# Substitutions in a minibinder against a Hallella tetratricopeptide repeat protein

The target is a tetratricopeptide repeat protein from Hallella, or possibly one domain of it. Its site combines a helical surface, where acidic residues and arginines border a hydrophobic patch, with a loop at the end of the chain.

Target sequence: MTTSTNHGASASNAAHAYEPDLARSYNNLANLYRDTQRFTESEKMYKAALEIRKRLAEANPQAYEPVLADSYCNLAILYYDTQRFNESEDMYNAALAIRERLGIEQPR

Starting binder, 69 residues: MSLRERIRRERLRQLARRLTRRGLPGREKERAFRAFARRRFPGLSPSEFRDLRRVFRRRLRYFRRLRRR

Co-folded model of the target and the binder:
């Protein structure tokens, strides 16, 4: 007779299990808002995804720093598209610092 | 490298990643690049277009190396 080692998922852990998916959903919604020129809504959603991914990356850098860098790059593109160039450069540099630390950025 | 060029390269990085994850054949990836460049990079000179295609192809090779089986 086999017993389950997952005797009911803990209700207290349900929010943690959803956070990576929630960040991805915010990012996808932000892309849609950006593509339809709703830039204020887009920024709000990218920032929501960024905040979740910052917390995830603090807990597990190897798993989440790559997507954290992606979130910085998404804001860099949005800020560039809305002519907020200093903010764009700051976001791009944050993403680059992560990618260089992880060894995933290729030289030219 | 100008901020404009850094953003262009990031857009191409994201495109290359997406197309590699979808497993599209090389012909379809090239078609997707051409459509993307027409939409997002209007007014490219022929030499600028060749440079961006070279960047895109390098990013495709990079992501193919990273794929896990």
């Amino acid at each position: 007779m086999t017993t389950s080692t997952n005797h009911g998922a803990s209700a207290s852990n349900a929010a943690h299990a959803y956070e990576p998916d929630l960040a991805r959903s915010y990012n996808n919604l932000a892309n849609l808002y950006r593509d339809t020129q709703r830039f204020t809504e887009s920024e709000k959603m990218y920032k929501a995804a960024l905040e979740i991914r910052k917390r995830l990356a603090e807990a597990n850098p190897q798993a989440y720093e790559p997507v954290l860098a992606d979130s910085y790059c998404n804001l860099a593109i949005l800020y560039y598209d809305t002519q907020r160039f200093n903010e764009s450069e700051d976001m791009y540099n944050a993403a680059l610092a992560i990618r260089e630390r992880l060894g995933i950025e290729q030289p030219r | 490298m100008s901020l404009r060029e850094r953003i262009r390269r990031e857009r191409l990085r994201q495109l290359a990643r997406r197309l590699t994850r979808r497993g599209l054949p090389g012909r379809e990836k090239e078609r997707a690049f051409r459509a993307f460049a027409r939409r997002r990079f209007p007014g490219l000179s022929p030499s600028e277009f060749r440079d961006l295609r070279r960047v895109f192809r390098r990013r495709l090779r990079y992501f193919r190396r990273l794929r896990r089986r």

Binder helix 1 lies across the target's Ala76, Ile77 and Tyr80, helix 2 reaches target Asp35, and helix 3 meets the loop at target Glu105. All structures and outcomes here are computed predictions, untested by experiment. Each step applies substitutions to the template, the best binder so far.

## Step 1: Arg59→Tyr

Predicted binding is improved, and this variant becomes the template. In helix 3, Arg59 forms a salt bridge with target Glu105, whereas tyrosine hydrogen-bonds to target Gln106 and rests against target Pro107. Aromatic rings pair well with proline, which may be worth more here than an exposed charge pair.

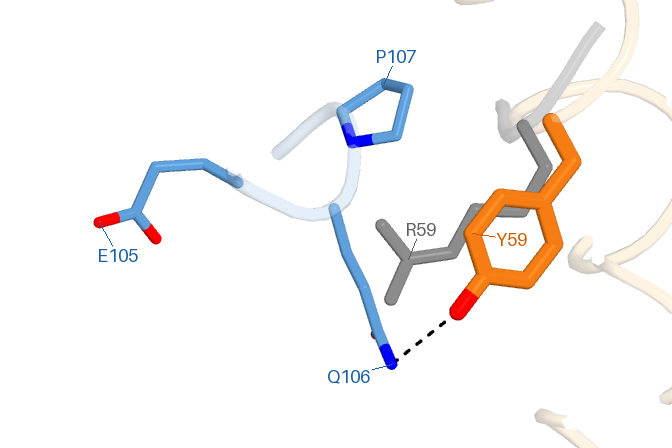
Arg59→Tyr with the old side chain in gray, the new one in orange, and target Glu105, Gln106 and Pro107 in blue. Dashes in these pictures mark polar contacts in a single prediction; only those that persist from model to model count as bonds in the text.

## Step 2: Glu10→His

Predicted affinity decreases sharply, so the template keeps Glu10. Histidine preserves this helix 1 position's packing against target Cys73 and Ile77 and adds target Tyr92, but loses the salt bridge to target Arg99. The extra packing apparently cannot replace the negative charge.

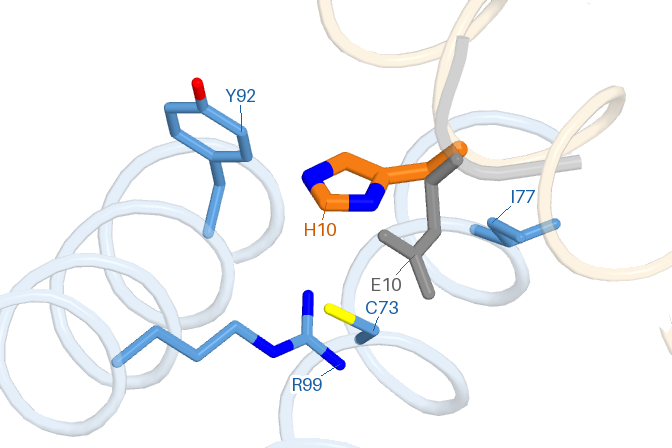
Glu10→His among target Cys73, Ile77, Tyr92 and Arg99.

## Step 3: Ile7→Val + Arg58→Asn + Tyr59→Lys + Tyr62→Leu

This set is predicted to destabilize the complex and is dropped. The shorter Val7 still touches target Tyr80 but no longer reaches target Ala76 or Ile77. Along the target's loop, Asn58 lets go of Arg108, Lys59 trades Gln106 and Pro107 for a salt bridge to Glu105, and Leu62 shifts from Ile104 to Glu105. Poorer packing is a plausible cause, though no substitution is isolated.

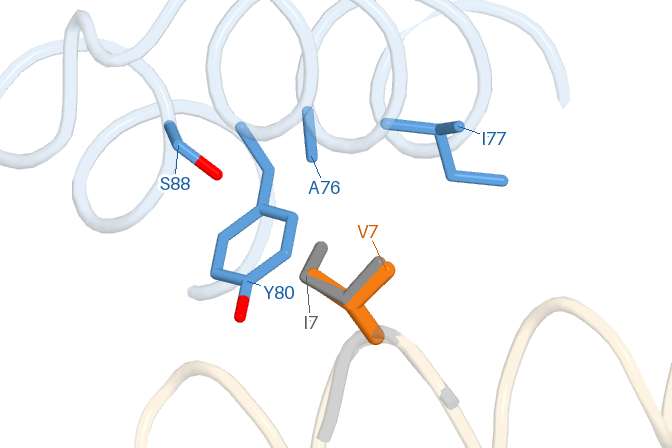
Ile7→Val beside target Ala76, Ile77, Tyr80 and Ser88.

## Step 4: Lys29→Gln

Predicted binding is essentially unchanged, and the template stays. Neither side chain at this helix 2 position makes lasting contact with the target, so its charge seems to matter little.

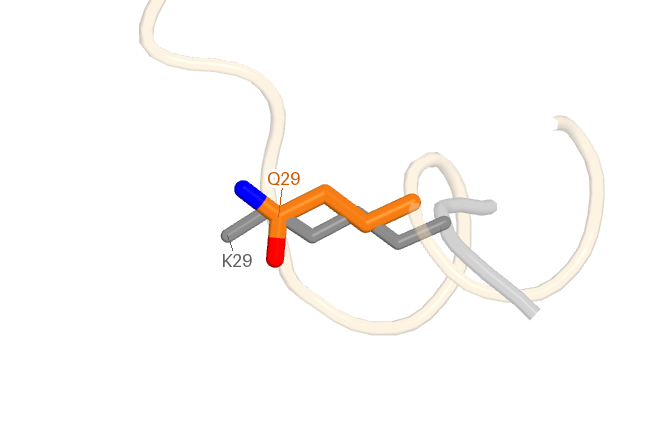
Lys29→Gln, with no target residue near enough to draw.

## Step 5: Arg13→Asp + Arg17→Glu + Arg58→Trp + Tyr62→Ile

Together these are predicted to be very harmful, and none is kept. In the template, the original residues meet target Arg99, Asp70, Arg108 and Ile104, respectively. The variant cannot be placed reliably, so its contacts are unknown. Turning Arg17's salt bridge with target Asp70 into a meeting of acids could contribute.

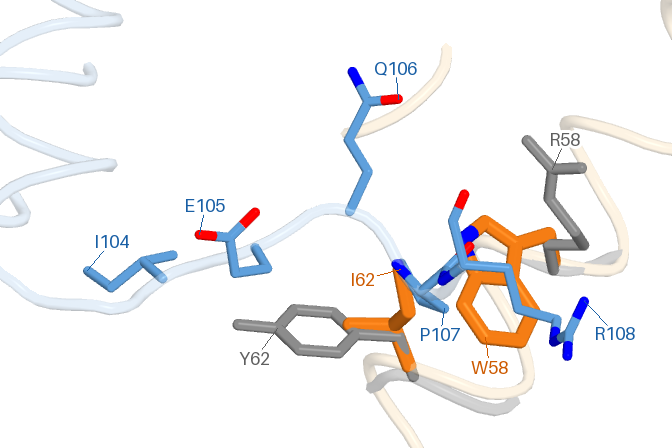
Arg58→Trp and Tyr62→Ile laid onto the template's pose, beside target Ile104 through Arg108.

## Step 6: Phe36→Leu

The substitution is predicted to be harmless but brings no clear gain, so Phe36 remains. Neither the ring nor the smaller leucine steadily engages the target from this part of helix 2.

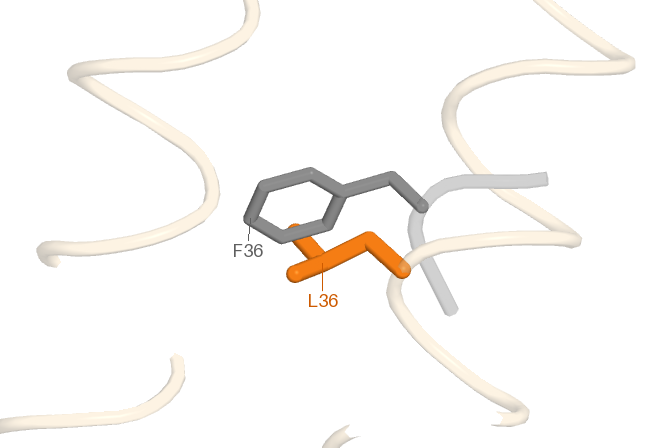
Phe36→Leu, with no target residue in drawing range.

## Step 7: Arg6→His + Ile7→Val + Arg11→Met + Tyr62→Lys

Predicted binding is greatly reduced, and the template stands. His6 hydrogen-bonds to target Tyr92 but gives up the salt bridge to target Glu89. Met11 stays against target Ile77 but cannot pair with target Asp81. Val7 again reaches only target Tyr80, while Lys62 leaves target Ile104 for the backbone of target Glu105. Losing charge pairs and packing together probably loosens helix 1.

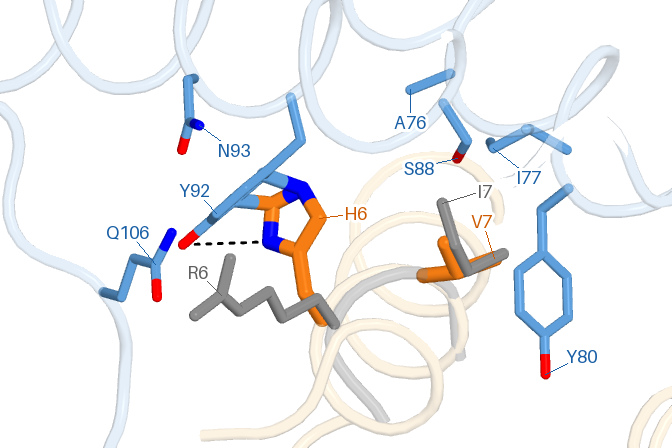
Ile7→Val and Arg6→His near target Ala76, Ile77, Tyr80 and Tyr92.

## Step 8: Glu10→Lys

This charge reversal is predicted to destabilize the complex severely and is discarded. Lysine touches target Cys73 and Tyr92, loses target Ile77, and puts a positive charge beside target Arg99, glutamate's former partner. Binder Arg13 also stops packing against that arginine. Taken with the histidine result, this suggests that position 10 needs an acid.

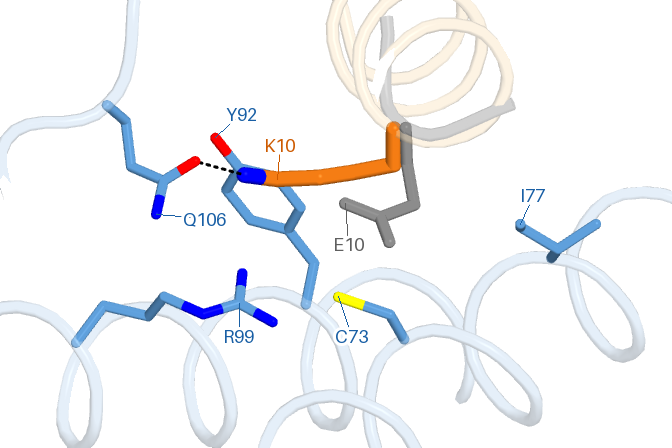
Glu10→Lys with target Cys73, Ile77, Tyr92 and Arg99.

## Step 9: Ile7→Thr + Arg13→Leu + Arg58→Ile + Tyr62→Phe

A large decrease in predicted affinity leaves the template in place. No dependable arrangement emerges for the variant. Threonine would bring a hydroxyl to the hydrophobic patch, but the other substitutions alter residues that touch target Arg99, Arg108 and Ile104, so the cause is unresolved.

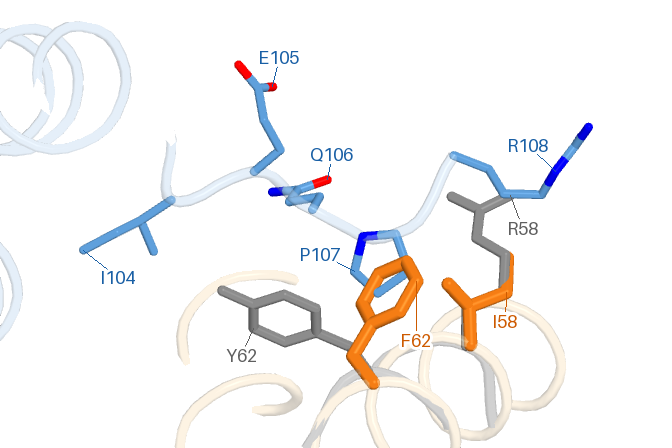
Tyr62→Phe and Arg58→Ile overlaid on the template's pose, near target Ile104 through Arg108.

## Step 10: Leu3→Ile + Arg13→Lys + Arg17→His + Arg58→Lys

Predicted binding is reduced, and the set is not adopted. Ile3 loses leucine's contact with target Phe85, Lys13 stays near target Arg99 without packing against it, and His17 forfeits the salt bridge to target Asp70. Lys58 finds target Pro107 and the backbone of target Arg108, seemingly too little to compensate. Even chemically similar side chains can differ in useful reach and shape.

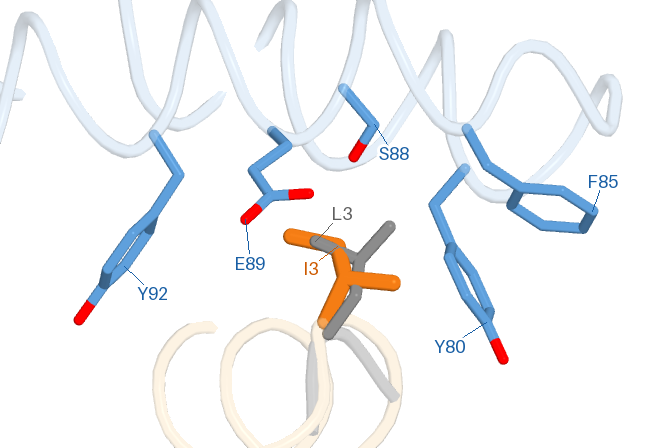
Leu3→Ile against target Tyr80, Phe85, Ser88 and Glu89.

## Step 11: Gln14→Leu

Leucine is predicted to be harmful, so Gln14 stays in helix 1. Glutamine's amide hydrogen-bonds to target Asn74, while leucine only grazes that residue and target Ile77. The likely cost is a polar bond given up for almost no packing.

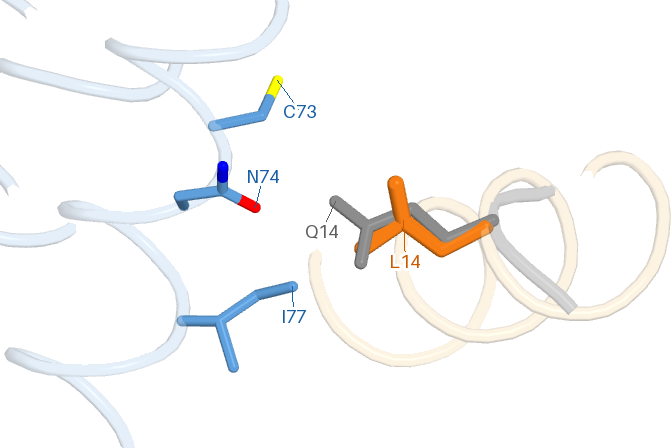
Gln14→Leu near target Cys73, Asn74 and Ile77.

## Step 12: Phe36→Val

Predicted affinity holds about level, and the template is retained. Like phenylalanine and leucine, valine has no persistent target contact, suggesting that the interface is insensitive to hydrophobic bulk here.

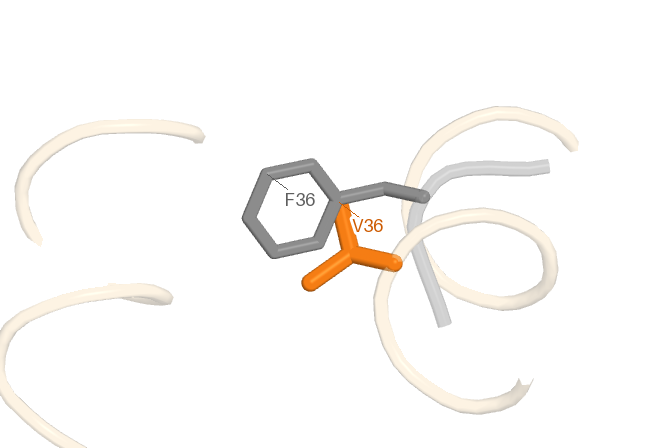
Phe36→Val, with no target residue close enough to show.

## Step 13: Ile7→Phe + Glu10→Ala + Arg11→Gln + Arg58→Gln

The combination is predicted to destabilize the complex greatly and is set aside. The binder sits differently, with Phe7 touching target Tyr92 in place of target Ile77. Ala10 and Gln11 lack the salt bridges to target Arg99 and Asp81, and Gln58 disengages from target Arg108. Either the bulkier ring or the missing charges could drive the shift.

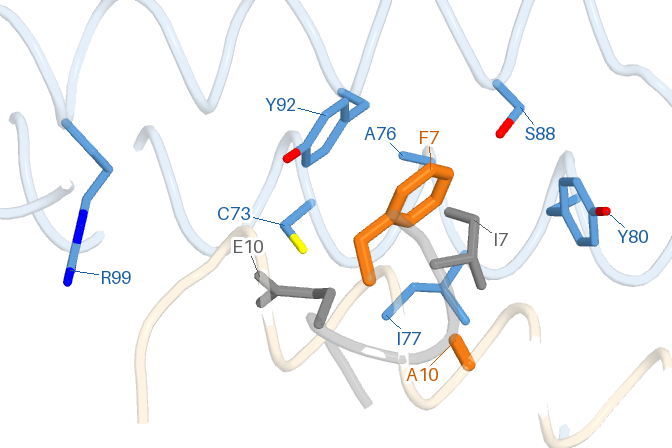
Ile7→Phe and Glu10→Ala among target Ala76, Ile77, Tyr80, Tyr92 and Arg99.

## Step 14: Tyr62→Asn

There is little change in predicted binding, and the template keeps Tyr62. Asparagine loses the ring's contact with target Ile104, and binder Glu10 slips off target Ile77 and closer to target Asp70. The packing at position 62 therefore appears dispensable.

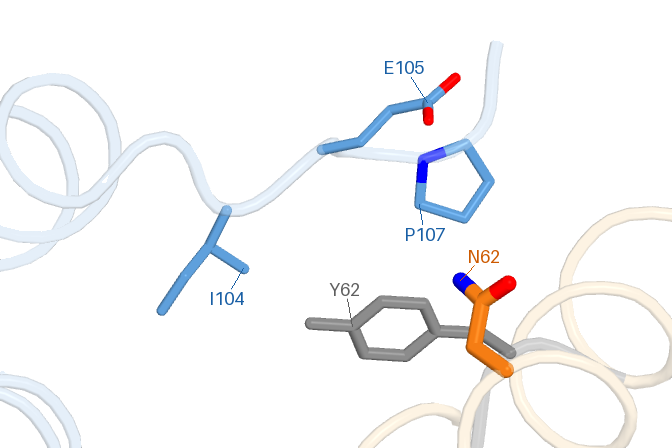
Tyr62→Asn beside target Ile104, Glu105 and Pro107.

## Step 15: Arg6→Glu + Glu10→Ala + Arg11→Met + Arg58→Pro

Predicted affinity decreases steeply, and nothing carries forward. The variant's placement is too uncertain to assign contacts. It removes the charges that pair with target Glu89, Arg99 and Asp81, and proline may also distort helix 3, but these effects cannot be separated.

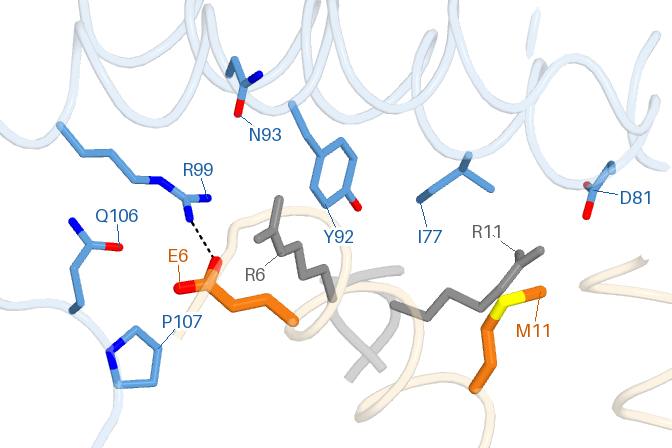
Arg6→Glu and Arg11→Met with target Ile77, Asp81, Tyr92 and Arg99.

## Step 16: Pro25→Gly + Lys29→Gln + Ser47→Ala + Arg58→Glu

This set is predicted to stabilize the complex, and all of it enters the template. Positions 25 (a loop), 29 (helix 2) and 47 (helix 3) have no steady hold on the target before or after. Arg58 lies against target Arg108, whereas Glu58 lies against target Pro107, and binder Arg9 and Arg54 gain hydrogen bonds to the backbone of target Arg108. Less crowding of positive charge may let the target's loop settle, although Glu58 is not tested alone.

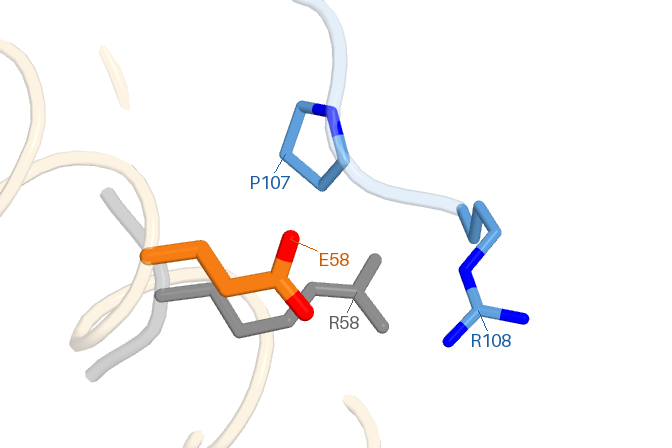
Arg58→Glu next to target Pro107 and Arg108.

## Step 17: Ile7→Asp

Aspartate is predicted to be highly harmful, so Ile7 remains. Isoleucine nestles among target Ala76, Ile77 and Tyr80, while the variant has no trustworthy bound position. Burying a carboxylate there would probably sacrifice both packing and hydration.

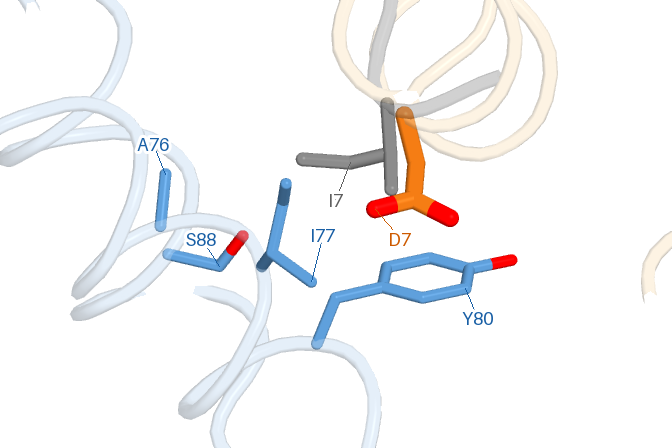
Ile7→Asp laid onto the template's pose, with target Ala76, Ile77, Tyr80 and Ser88.

## Step 18: Arg13→Phe + Arg17→Gln + Arg40→His + Arg68→Ala

Predicted binding is strongly reduced, leaving the template as it is. Phe13 only brushes target Arg99, and Gln17 and His40 lose the salt bridges to target Asp70 and Asp35. Position 68 has no regular partner either way, but binder Arg65 loses its pairing with target Glu105. The combined loss of charge pairs is a likely explanation.

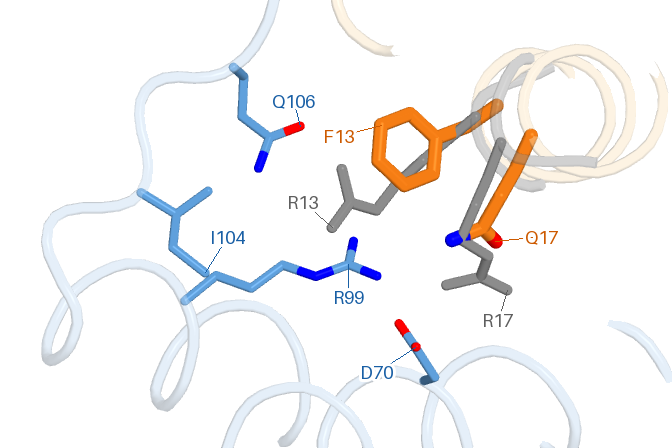
Arg13→Phe and Arg17→Gln near target Asp70, Arg99, Ile104 and Gln106.

## The resulting design and what the target wants

The best design overall comes from step 16. It carries Pro25→Gly + Lys29→Gln + Ser47→Ala + Arg58→Glu + Arg59→Tyr, with a confidently modelled interface and improved predicted binding over the start.

Final sequence: MSLRERIRRERLRQLARRLTRRGLGGREQERAFRAFARRRFPGLSPAEFRDLRRVFREYLRYFRRLRRR

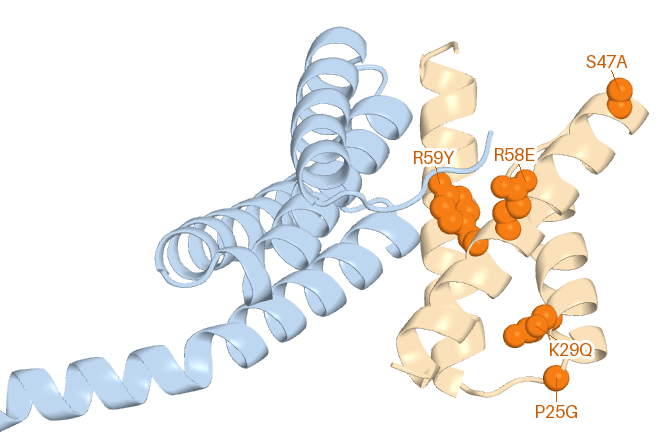
The whole final complex, with the target pale blue, the binder pale orange, and side chains that differ from the start as orange spheres.

The predictions favor a helix 1 with isoleucine at position 7 on the hydrophobic patch, glutamate at 10 facing target Arg99, and glutamine at 14 bonding to target Asn74. Single substitutions support each of these. Evidence from combined substitutions, which is less direct, favors keeping Leu3 and Arg13 for packing, and arginines at 6, 11, 17 and 40 opposite target Glu89, Asp81, Asp70 and Asp35.

In helix 3, the predictions favor tyrosine at 59 and possibly glutamate at 58, both against target Pro107. Binder positions 29, 36 and 62 tolerate the single substitutions tried. The changes predicted to be worth avoiding are an acid at 7, loss of the acid at 10, a hydrophobic replacement at 14, and removal of several salt-bridging arginines at once.